The starting design was a 77-residue helical minibinder modelled against a DUF1934 domain-containing protein from Mycoplasmopsis. Predicted structures underlay every binding outcome here, so both were computed and neither was measured.

Target sequence: MKIRFTSIQDHKIKNQEPKIVSFEADAEYDLFLDDEDPKQLQYHTYHFKEPSIGESNRIEINSERVNIFTGMSTLTMLKGQKAPNSFVKVDGTQFFLKPFLHEVVIEGNIKKFKYELFGPKDDLIGEFNVSIEELE

Starting design: RSAVYTALFFLLNQGFPDENSDEYIEIAKEDVEEVKREGDPEEARQLYKLFKYMYKNFDMPDDSRETLAELIDELAQ

Co-folded model of the target and the binder:
């Protein structure tokens, strides 16, 4: 299917406006059930390549959780709390993060979520608003 | 917010936008000053790795690239 991916990224850096990343991509869509998830919620799963560099992105979305996997990052989020075990890997070094998922909206062909990222010392690093729109 | 994690977010967002390259370089200078002032060698090493990655993989104006190279050299001791 075709999707429109949009991410509004506010790094909370003085004199910097939020960045907007938006593109269309061909995505593999699937419903996925993680058998080890205690709540047994199904994920809306999107797998696509970023058009400019071809890097794979996997995004898994349900009403309580969002997971994002890229070549460099693993973000695992849980609504309403700072979640453990998220990181970015740069040349073999892991930088741990604590995402906080605020809201998830699942309405037909549109999935949206909003989260914050915190560092290991609970310092706020950025706020992110993501939208996936199914075009076909 | 720590200097390392400020640099990490610029890296993740490919944070040398053409329109704001000068502002990013000012932030990078502040990051180096903070790390040197704090005196934590692990943070200096982490910031060095991030700046080297950006230098190798990001497009940026020549002035910004030269300044980033100088900052990398400062972090290398």
């Amino acid at each position: 299917m075709k999707i429109r991916f949009t991410s509004i990224q506010d790094h909370k850096i003085k004199n910097q406006e939020p960045k907007i990343v938006s593109f269309e991509a061909d995505a593999e869509y699937d419903l996925f059930l993680d058998d080890e998830d205690p709540k047994q919620l199904q994920y809306h799963t999107y797998h696509f390549k970023e058009p400019s560099i071809g890097e794979s992105n996997r995004i898994e979305i349900n009403s309580e959780r969002v997971n994002i996997f890229t070549g460099m990052s693993t973000l695992t989020m849980l609504k309403g709390q700072k979640a453990p075990n998220s990181f970015v890997k740069v040349d073999g070094t892991q930088f741990f993060l604590k995402p906080f998922l605020h809201e998830v909206v699942i309405e037909g062909n549109i999935k949206k979520f909003k989260y914050e990222l915190f560092g290991p010392k609970d310092d706020l690093i950025g706020e992110f608003n993501v939208s996936i729109e199914e075009l076909e | 917010r720590s200097a390392v994690y400020t640099a990490l977010f610029f890296l993740l967002n490919q944070g040398f936008p053409d329109e704001n390259s000068d502002e990013y370089i000012e932030i990078a200078k502040e990051d180096v000053e903070e790390v040197k002032r704090e005196g934590d060698p692990e943070e200096a090493r982490q910031l060095y790795k991030l700046f080297k990655y950006m230098y190798k993989n990001f497009d940026m104006p020549d002035d910004s690239r030269e300044t980033l190279a100088e900052l990398i050299d400062e972090l290398a001791q």

The binder sat mainly on helices 1 and 3. Its V4, L8, L11, L12, Q46, L50 and Y53 covered a hydrophobic patch around target strand residues V88, V90 and F95. Binder Y5 lay against target P120 and I125 and hydrogen-bonded to the backbone of target F96. Binder R1, F9, F10, N13 and E23 met the target loop running from H11 to Q16. Each mutant was compared with the reference, meaning the best design up to that point.

## Mutant 1: F16Y and L50F

The binder bearing F16Y and L50F was predicted to underperform the reference. Binder F16, in a loop, had made no lasting contact, while L50 in helix 3 had rested on target V90 and F95. A ring at position 50 may have crowded that patch, but the mutant could not be placed reliably, so its contacts were unknown.

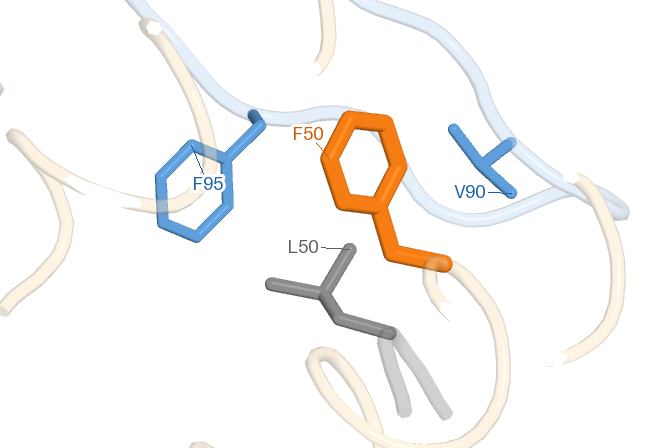
Binder L50F beside target V90 and F95, with the old side chain gray, the new one orange and target residues blue. Dashes in these pictures mark polar contacts in a single prediction; the discussion ignores those that don't recur across predictions.

## Mutant 2: L8F and L12F

L8F with L12F was flagged as probably looser than the reference in the prediction. Both helix 1 leucines had touched target V88, and L8 also met target F95. No dependable binding arrangement emerged. Phenylalanine kept the hydrophobic character, so added bulk or a flatter shape was the likelier problem.

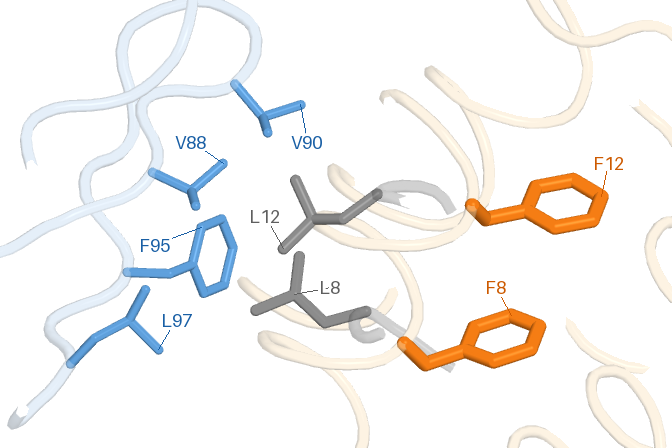
Binder L8F and L12F with target V88, V90, F95 and L97.

## Mutant 3: F9G and L12K

For F9G with L12K, the predicted outcome was much looser binding than the reference. Binder F9 had lain against target H11, I125 and F128, and L12 against target V88. The mutant's position was uncertain. Glycine removed a side chain and tends to weaken helices, while lysine brought charge to a hydrophobic contact, so either could have hurt.

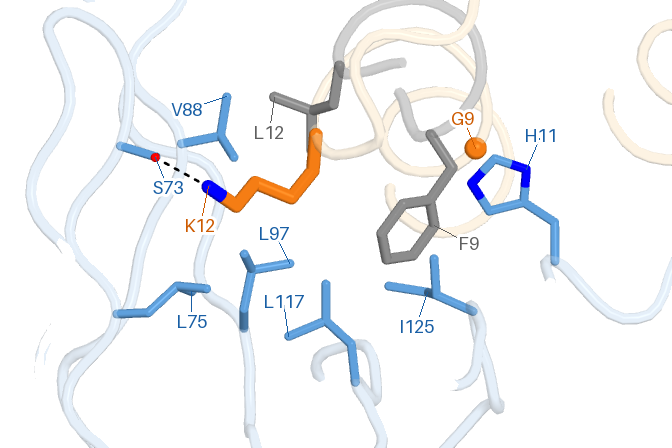
Binder F9G and L12K near target H11, V88 and I125.

## Mutant 4: F10L and L50V

Here F10L and L50V lowered predicted binding. Binder F10 had covered target I13, and L50 had spanned target V90 and F95. Both replacements were smaller and may have left gaps, although the model gave no trustworthy placement in which to check this.

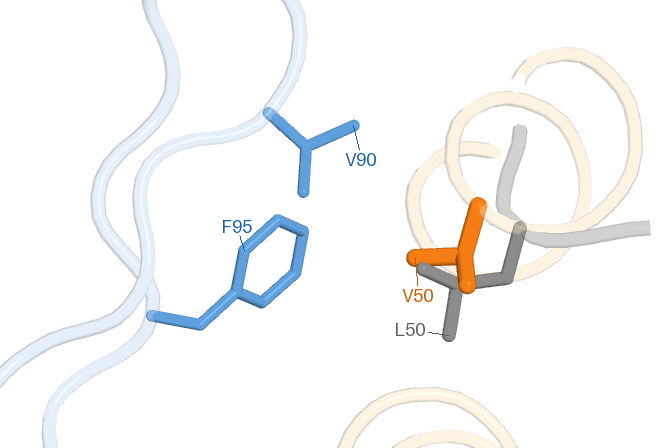
Binder L50V beside target V90 and F95.

## Mutant 5: F9R and F10Y

The binder bearing F9R and F10Y was predicted to outperform the reference by a wide margin. Where F9 had offered only a nonpolar ring, R9 hydrogen-bonded to the backbone of target H11 and K12 and lay along target H11, I13 and I125. Arginine plausibly suited this spot because its long stem could cover nonpolar surface while its tip reached the loop's carbonyls. Binder Y10 kept the contact with target I13.

The binder also repositioned. Its L12 reached target H11, and its N13 touched target I13 and hydrogen-bonded to Q16. Binder R1 lost its bonds to the backbone of target H11 and I125, and L11 left target M72. Both substitutions were carried forward in the new reference.

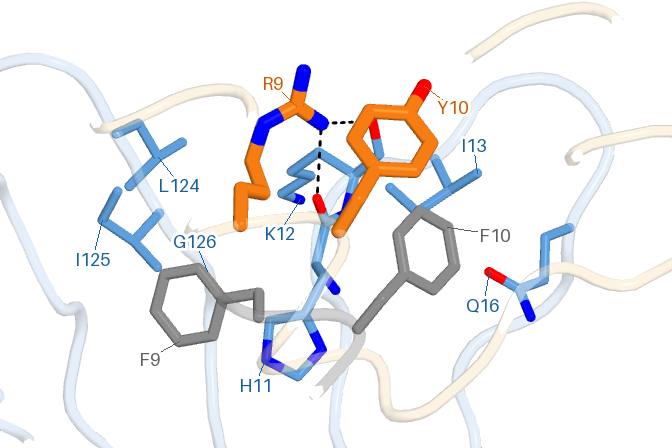
Binder F9R and F10Y with target H11, K12, I13 and I125.

## Mutant 6: L11H and Y53W

L11H with Y53W was flagged as probably far looser than the reference in the model. Both binder positions still touched target V90, and W53 added target D91, but binder N13 lost a backbone hydrogen bond to target K19. These small changes did not explain so large a drop. Polar histidine or bulky tryptophan may have fitted poorly beside the valine.

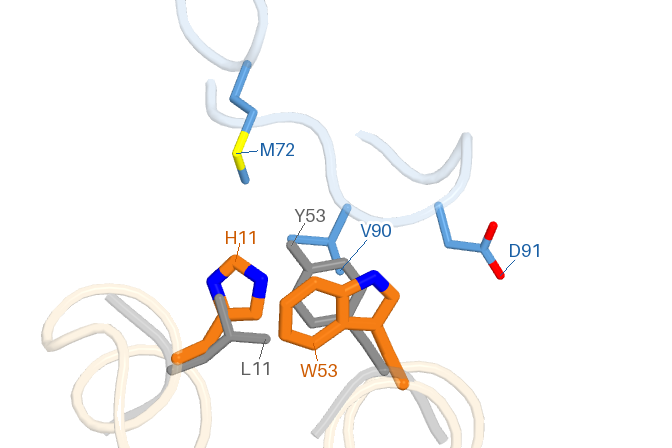
Binder Y53W and L11H with target M72, V90 and D91.

## Mutant 7: R9A and L12H

R9A with L12H came out far weaker than the reference in predicted binding. Alanine could not make arginine's bonds to the target H11 and K12 backbone and only grazed the surface. Binder H12 traded target H11 for hydrogen bonds to target S73 and Y115. The binder moved, and its Y5 lost the bond to target F96. The new bonds apparently did not make up for those lost.

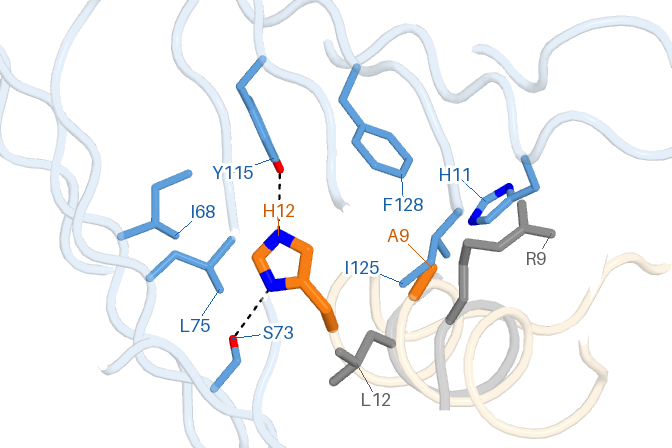
Binder L12H and R9A near target H11, S73, Y115 and I125, with the old binder laid onto the new pose.

## Mutant 8: R9F and N13G

Here R9F and N13G sharply lowered predicted binding. The restored binder F9 touched a broad area, including target H11, I125 and F128, but could not bond to the loop backbone. Glycine gave up binder N13's hydrogen bond to target Q16, and as the binder shifted, its Y10 left target I13. Broad nonpolar contact seemed a poor substitute for polar attachment to this loop.

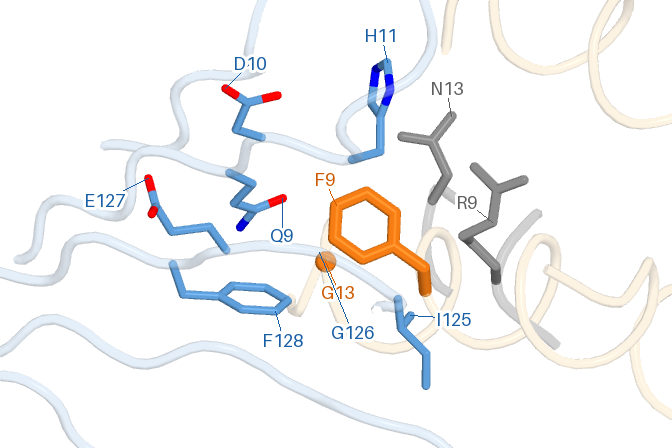
Binder R9F and N13G with target Q9, H11, I125 and F128.

## Mutant 9: L11W and L12Y

The binder bearing L11W and L12Y was predicted to fall far short of the reference. Binder position 11 moved from target V90 to M72 and V88, while Y12 kept target H11 and added L117 and I125. Binder E23 lost touch with target K14. Although the rings reached more of the target, they may have been too bulky for helix 1 to sit well.

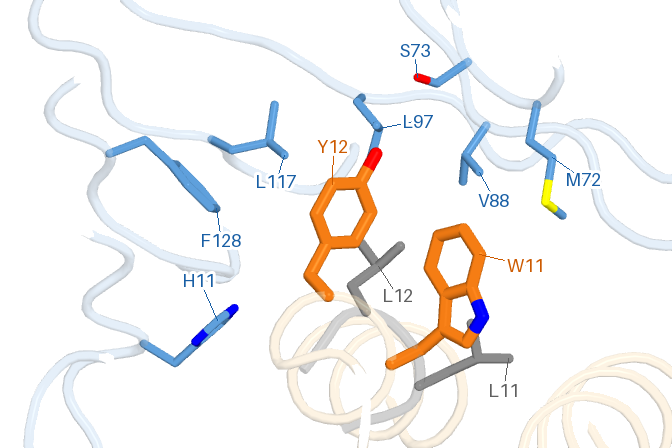
Binder L12Y and L11W with target H11, M72, V88 and L117.

## Mutant 10: L11V and P17G

L11V with P17G was flagged as probably tighter than the reference in the prediction. Binder V11 kept the contact with target V90, and G17, in a loop, only brushed target I13 and Q16. Binder L12 regained target V88 and the S2 backbone bonded to target D123, while K49 lost its bond to target T93. The compact valine may have let helix 1 settle, or glycine may have relaxed the loop. This mutant became the reference, with both substitutions kept.

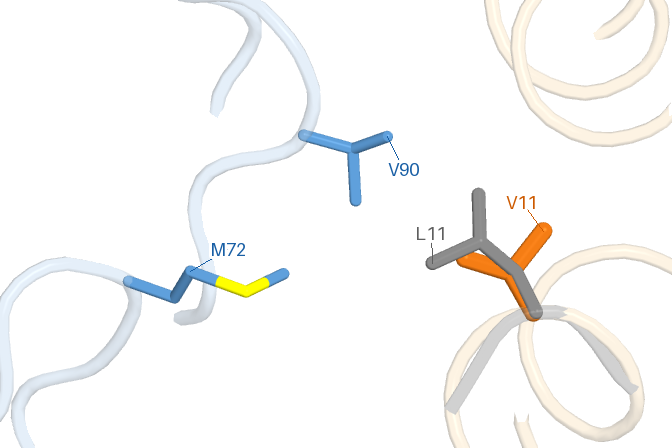
Binder L11V beside target M72 and V90.

## Mutant 11: Y24R and D63K

For Y24R with D63K, the predicted outcome was much looser binding than the reference. Neither binder Y24 in helix 2 nor D63 in helix 4 had made a persistent contact. R24 only skimmed target H11, Q16 and K19, and K63 stayed clear. The binder shifted, and its S2 and Y5 lost target D123. An indirect effect through the fold or the added positive charge was possible.

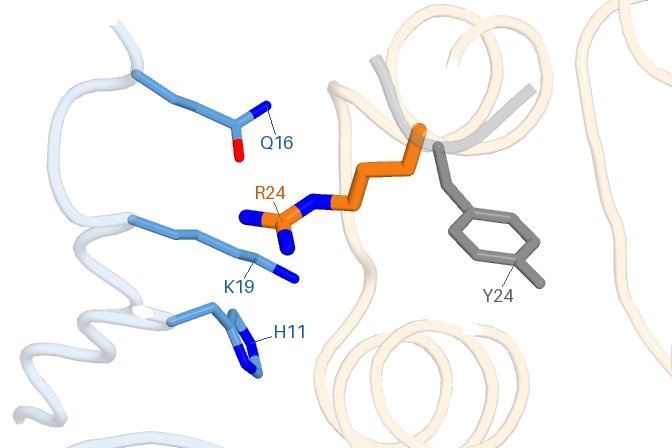
Binder Y24R near target H11, Q16 and K19, with the old binder laid onto the new pose.

## Mutant 12: G17P and Y24R

Here G17P and Y24R lowered predicted binding. Binder P17 sat more firmly than glycine on target I13 and Q16, R24 grazed target K14, and binder E43 gained a salt bridge to target K121. Binder S2 and Y5 again lost target D123. Y24R was common to this mutant and the last, which made it a suspect, perhaps because it put positive charge near a lysine-rich target loop.

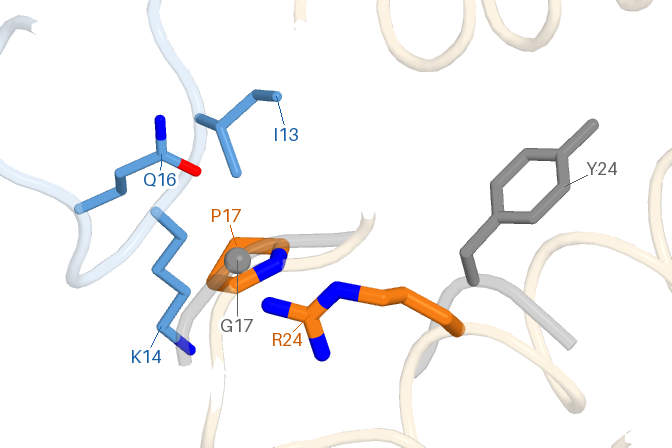
Binder G17P and Y24R with target I13, K14 and Q16.

## Mutant 13: L12F and Y53M

The binder bearing L12F and Y53M was predicted to underperform the reference badly. Binder L12 had bridged target H11 and V88, and Y53 had covered target V90 and D91. The mutant could not be placed with any certainty. A ring at position 12 again accompanied a loss, although removing the ring at 53 could also have mattered.

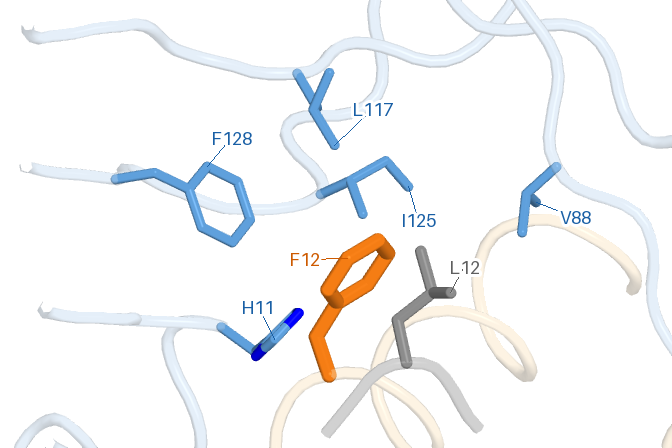
Binder L12F near target H11, V88 and I125, with the mutant laid onto the earlier design's pose.

## Mutant 14: N13I and Q46K

N13I with Q46K was flagged as probably far looser than the reference in the model. Binder I13 still touched target H11 and I13 but had no amide to bond with target Q16. Binder K46 met target F95 as glutamine had, now carrying a charge. Binder S2 and Y5 also lost target D123. The missing amide was a plausible cause, but was not tested alone.

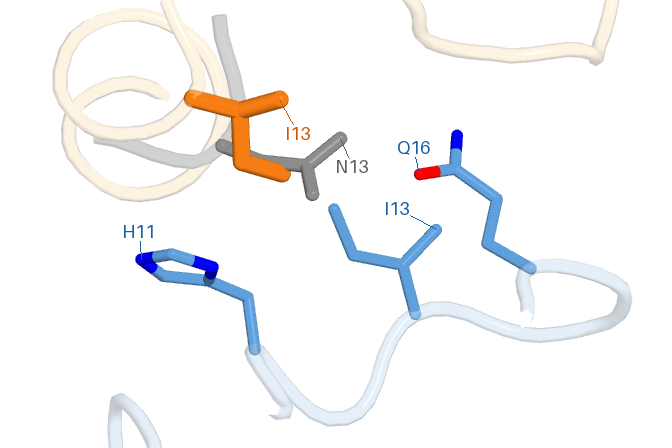
Binder N13I with target H11, I13 and Q16.

## Mutant 15: G17P and T67E

G17P with T67E came out on par with the reference in predicted binding. Binder P17 again rested on target I13 and Q16, while position 67 in helix 4 stayed off the interface. This apparent tolerance of proline pointed toward L11V for the gain in mutant 10 and Y24R for the loss in mutant 12, without proving either. The reference was unchanged.

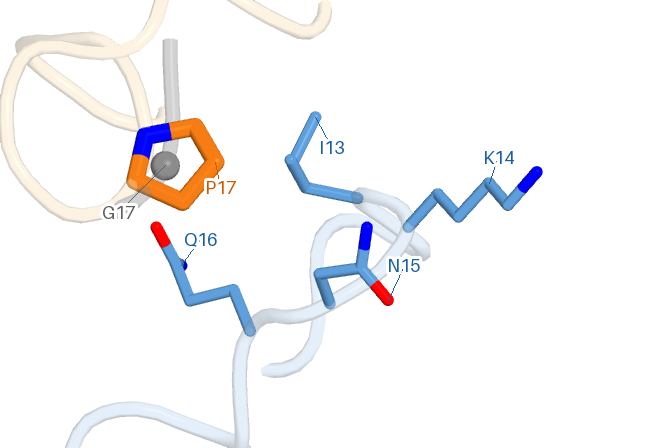
Binder G17P beside target I13, K14, N15 and Q16.

## Mutant 16: S2F and N13T

Here S2F and N13T greatly lowered predicted binding. Binder F2 lay on target P120 and K121, giving up the backbone bond to target D123. Binder T13 touched target Q16 without bonding to it, perhaps being too short, and R9 lost its bond to the target K12 backbone. New bonds from binder E23 to target N15 and from binder K49 to target T93 evidently did not compensate.

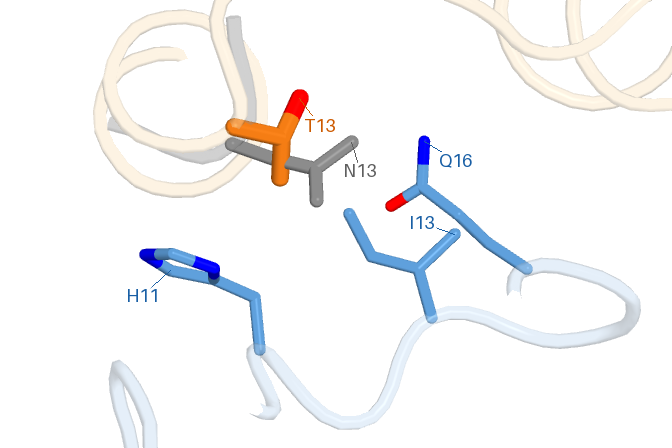
Binder N13T with target H11, I13 and Q16.

## Mutant 17: V4L and R9E

The binder bearing V4L and R9E was predicted to perform far below the reference. Binder V4 had touched target F95, and R9 had held the backbone of target H11 and K12. No reliable complex emerged. Glutamate could not donate hydrogen bonds to those carbonyls and would tend to repel them, though the larger L4 may also have contributed.

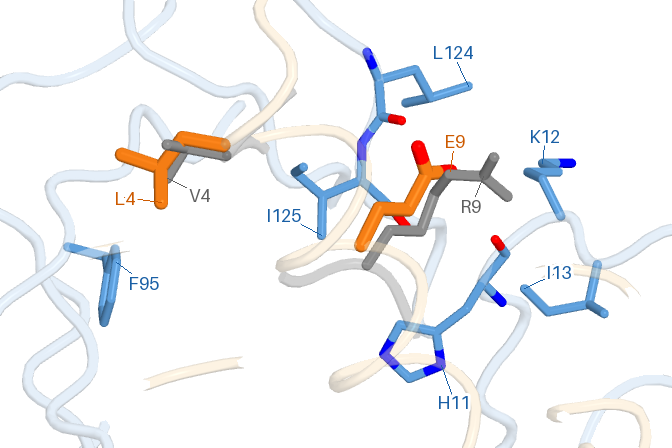
Binder R9E and V4L near target H11, K12, F95 and I125, with the mutant laid onto the earlier design's pose.

## Mutant 18: Y10F and K49E

Y10F with K49E was flagged as probably indistinguishable from the reference in predicted binding. Binder F10 covered target I13 as tyrosine had, and E49 rested on target T93, which lysine had only brushed. The tyrosine hydroxyl appeared dispensable, suggesting that F9R had supplied most of the gain in mutant 5. Neither substitution was kept.

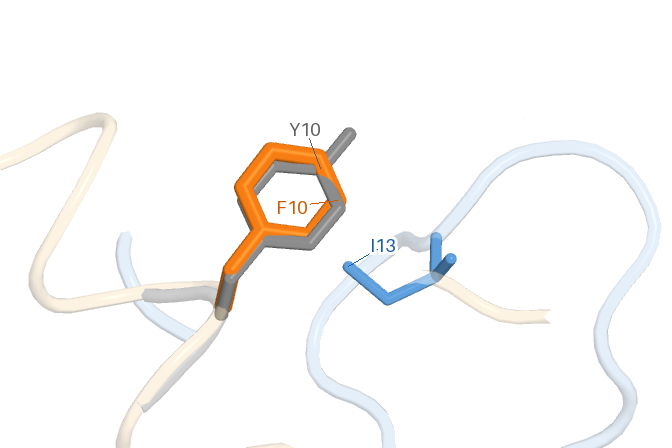
Binder Y10F beside target I13.

## The final design

The best design was mutant 10, carrying F9R, F10Y, L11V and P17G. It was predicted to bind far better than the start, with a confidently modelled interface.

Final design: RSAVYTALRYVLNQGFGDENSDEYIEIAKEDVEEVKREGDPEEARQLYKLFKYMYKNFDMPDDSRETLAELIDELAQ

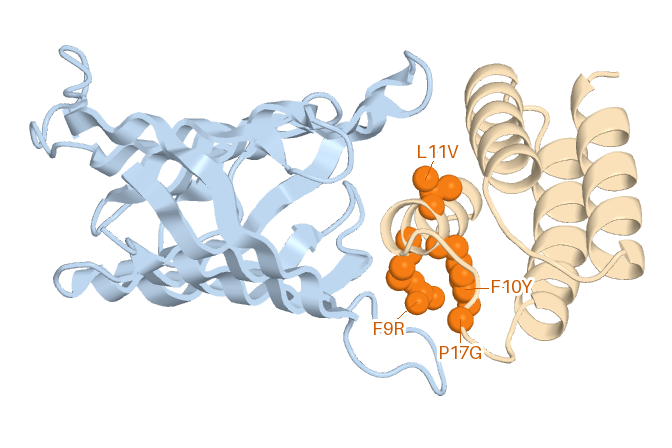
The final complex, with the target pale blue, the binder pale orange and side chains that differ from the start as orange spheres.

## What the target wanted

The predictions favored a binder that combined hydrogen bonds to the target's H11 to Q16 loop with a close hydrophobic fit on its strands. Because substitutions always came in pairs, preferences at single positions remained inferences.

At the loop, they favored arginine at binder position 9, bonding to the target H11 and K12 backbone, and asparagine at 13, bonding to target Q16. Either phenylalanine or tyrosine served at binder position 10, over target I13. On target V88, V90 and F95, they favored moderately sized aliphatic side chains, namely binder V4, L8, V11, L12 and L50, flanked by Q46 and Y53. Binder Y5, never varied, bonded to the target F96 backbone and joined S2 in contacting target D123. Binder positions 17, 49 and 67 appeared tolerant of the changes tried.

The predictions disfavored mutants that replaced binder R9 or N13, put rings at 8, 11, 12 or 50, shortened L50, replaced Y53, or placed lysine at 12 or arginine at 24. Touching more of the target was not enough, and bulkier side chains often gained contacts while predicted binding fell.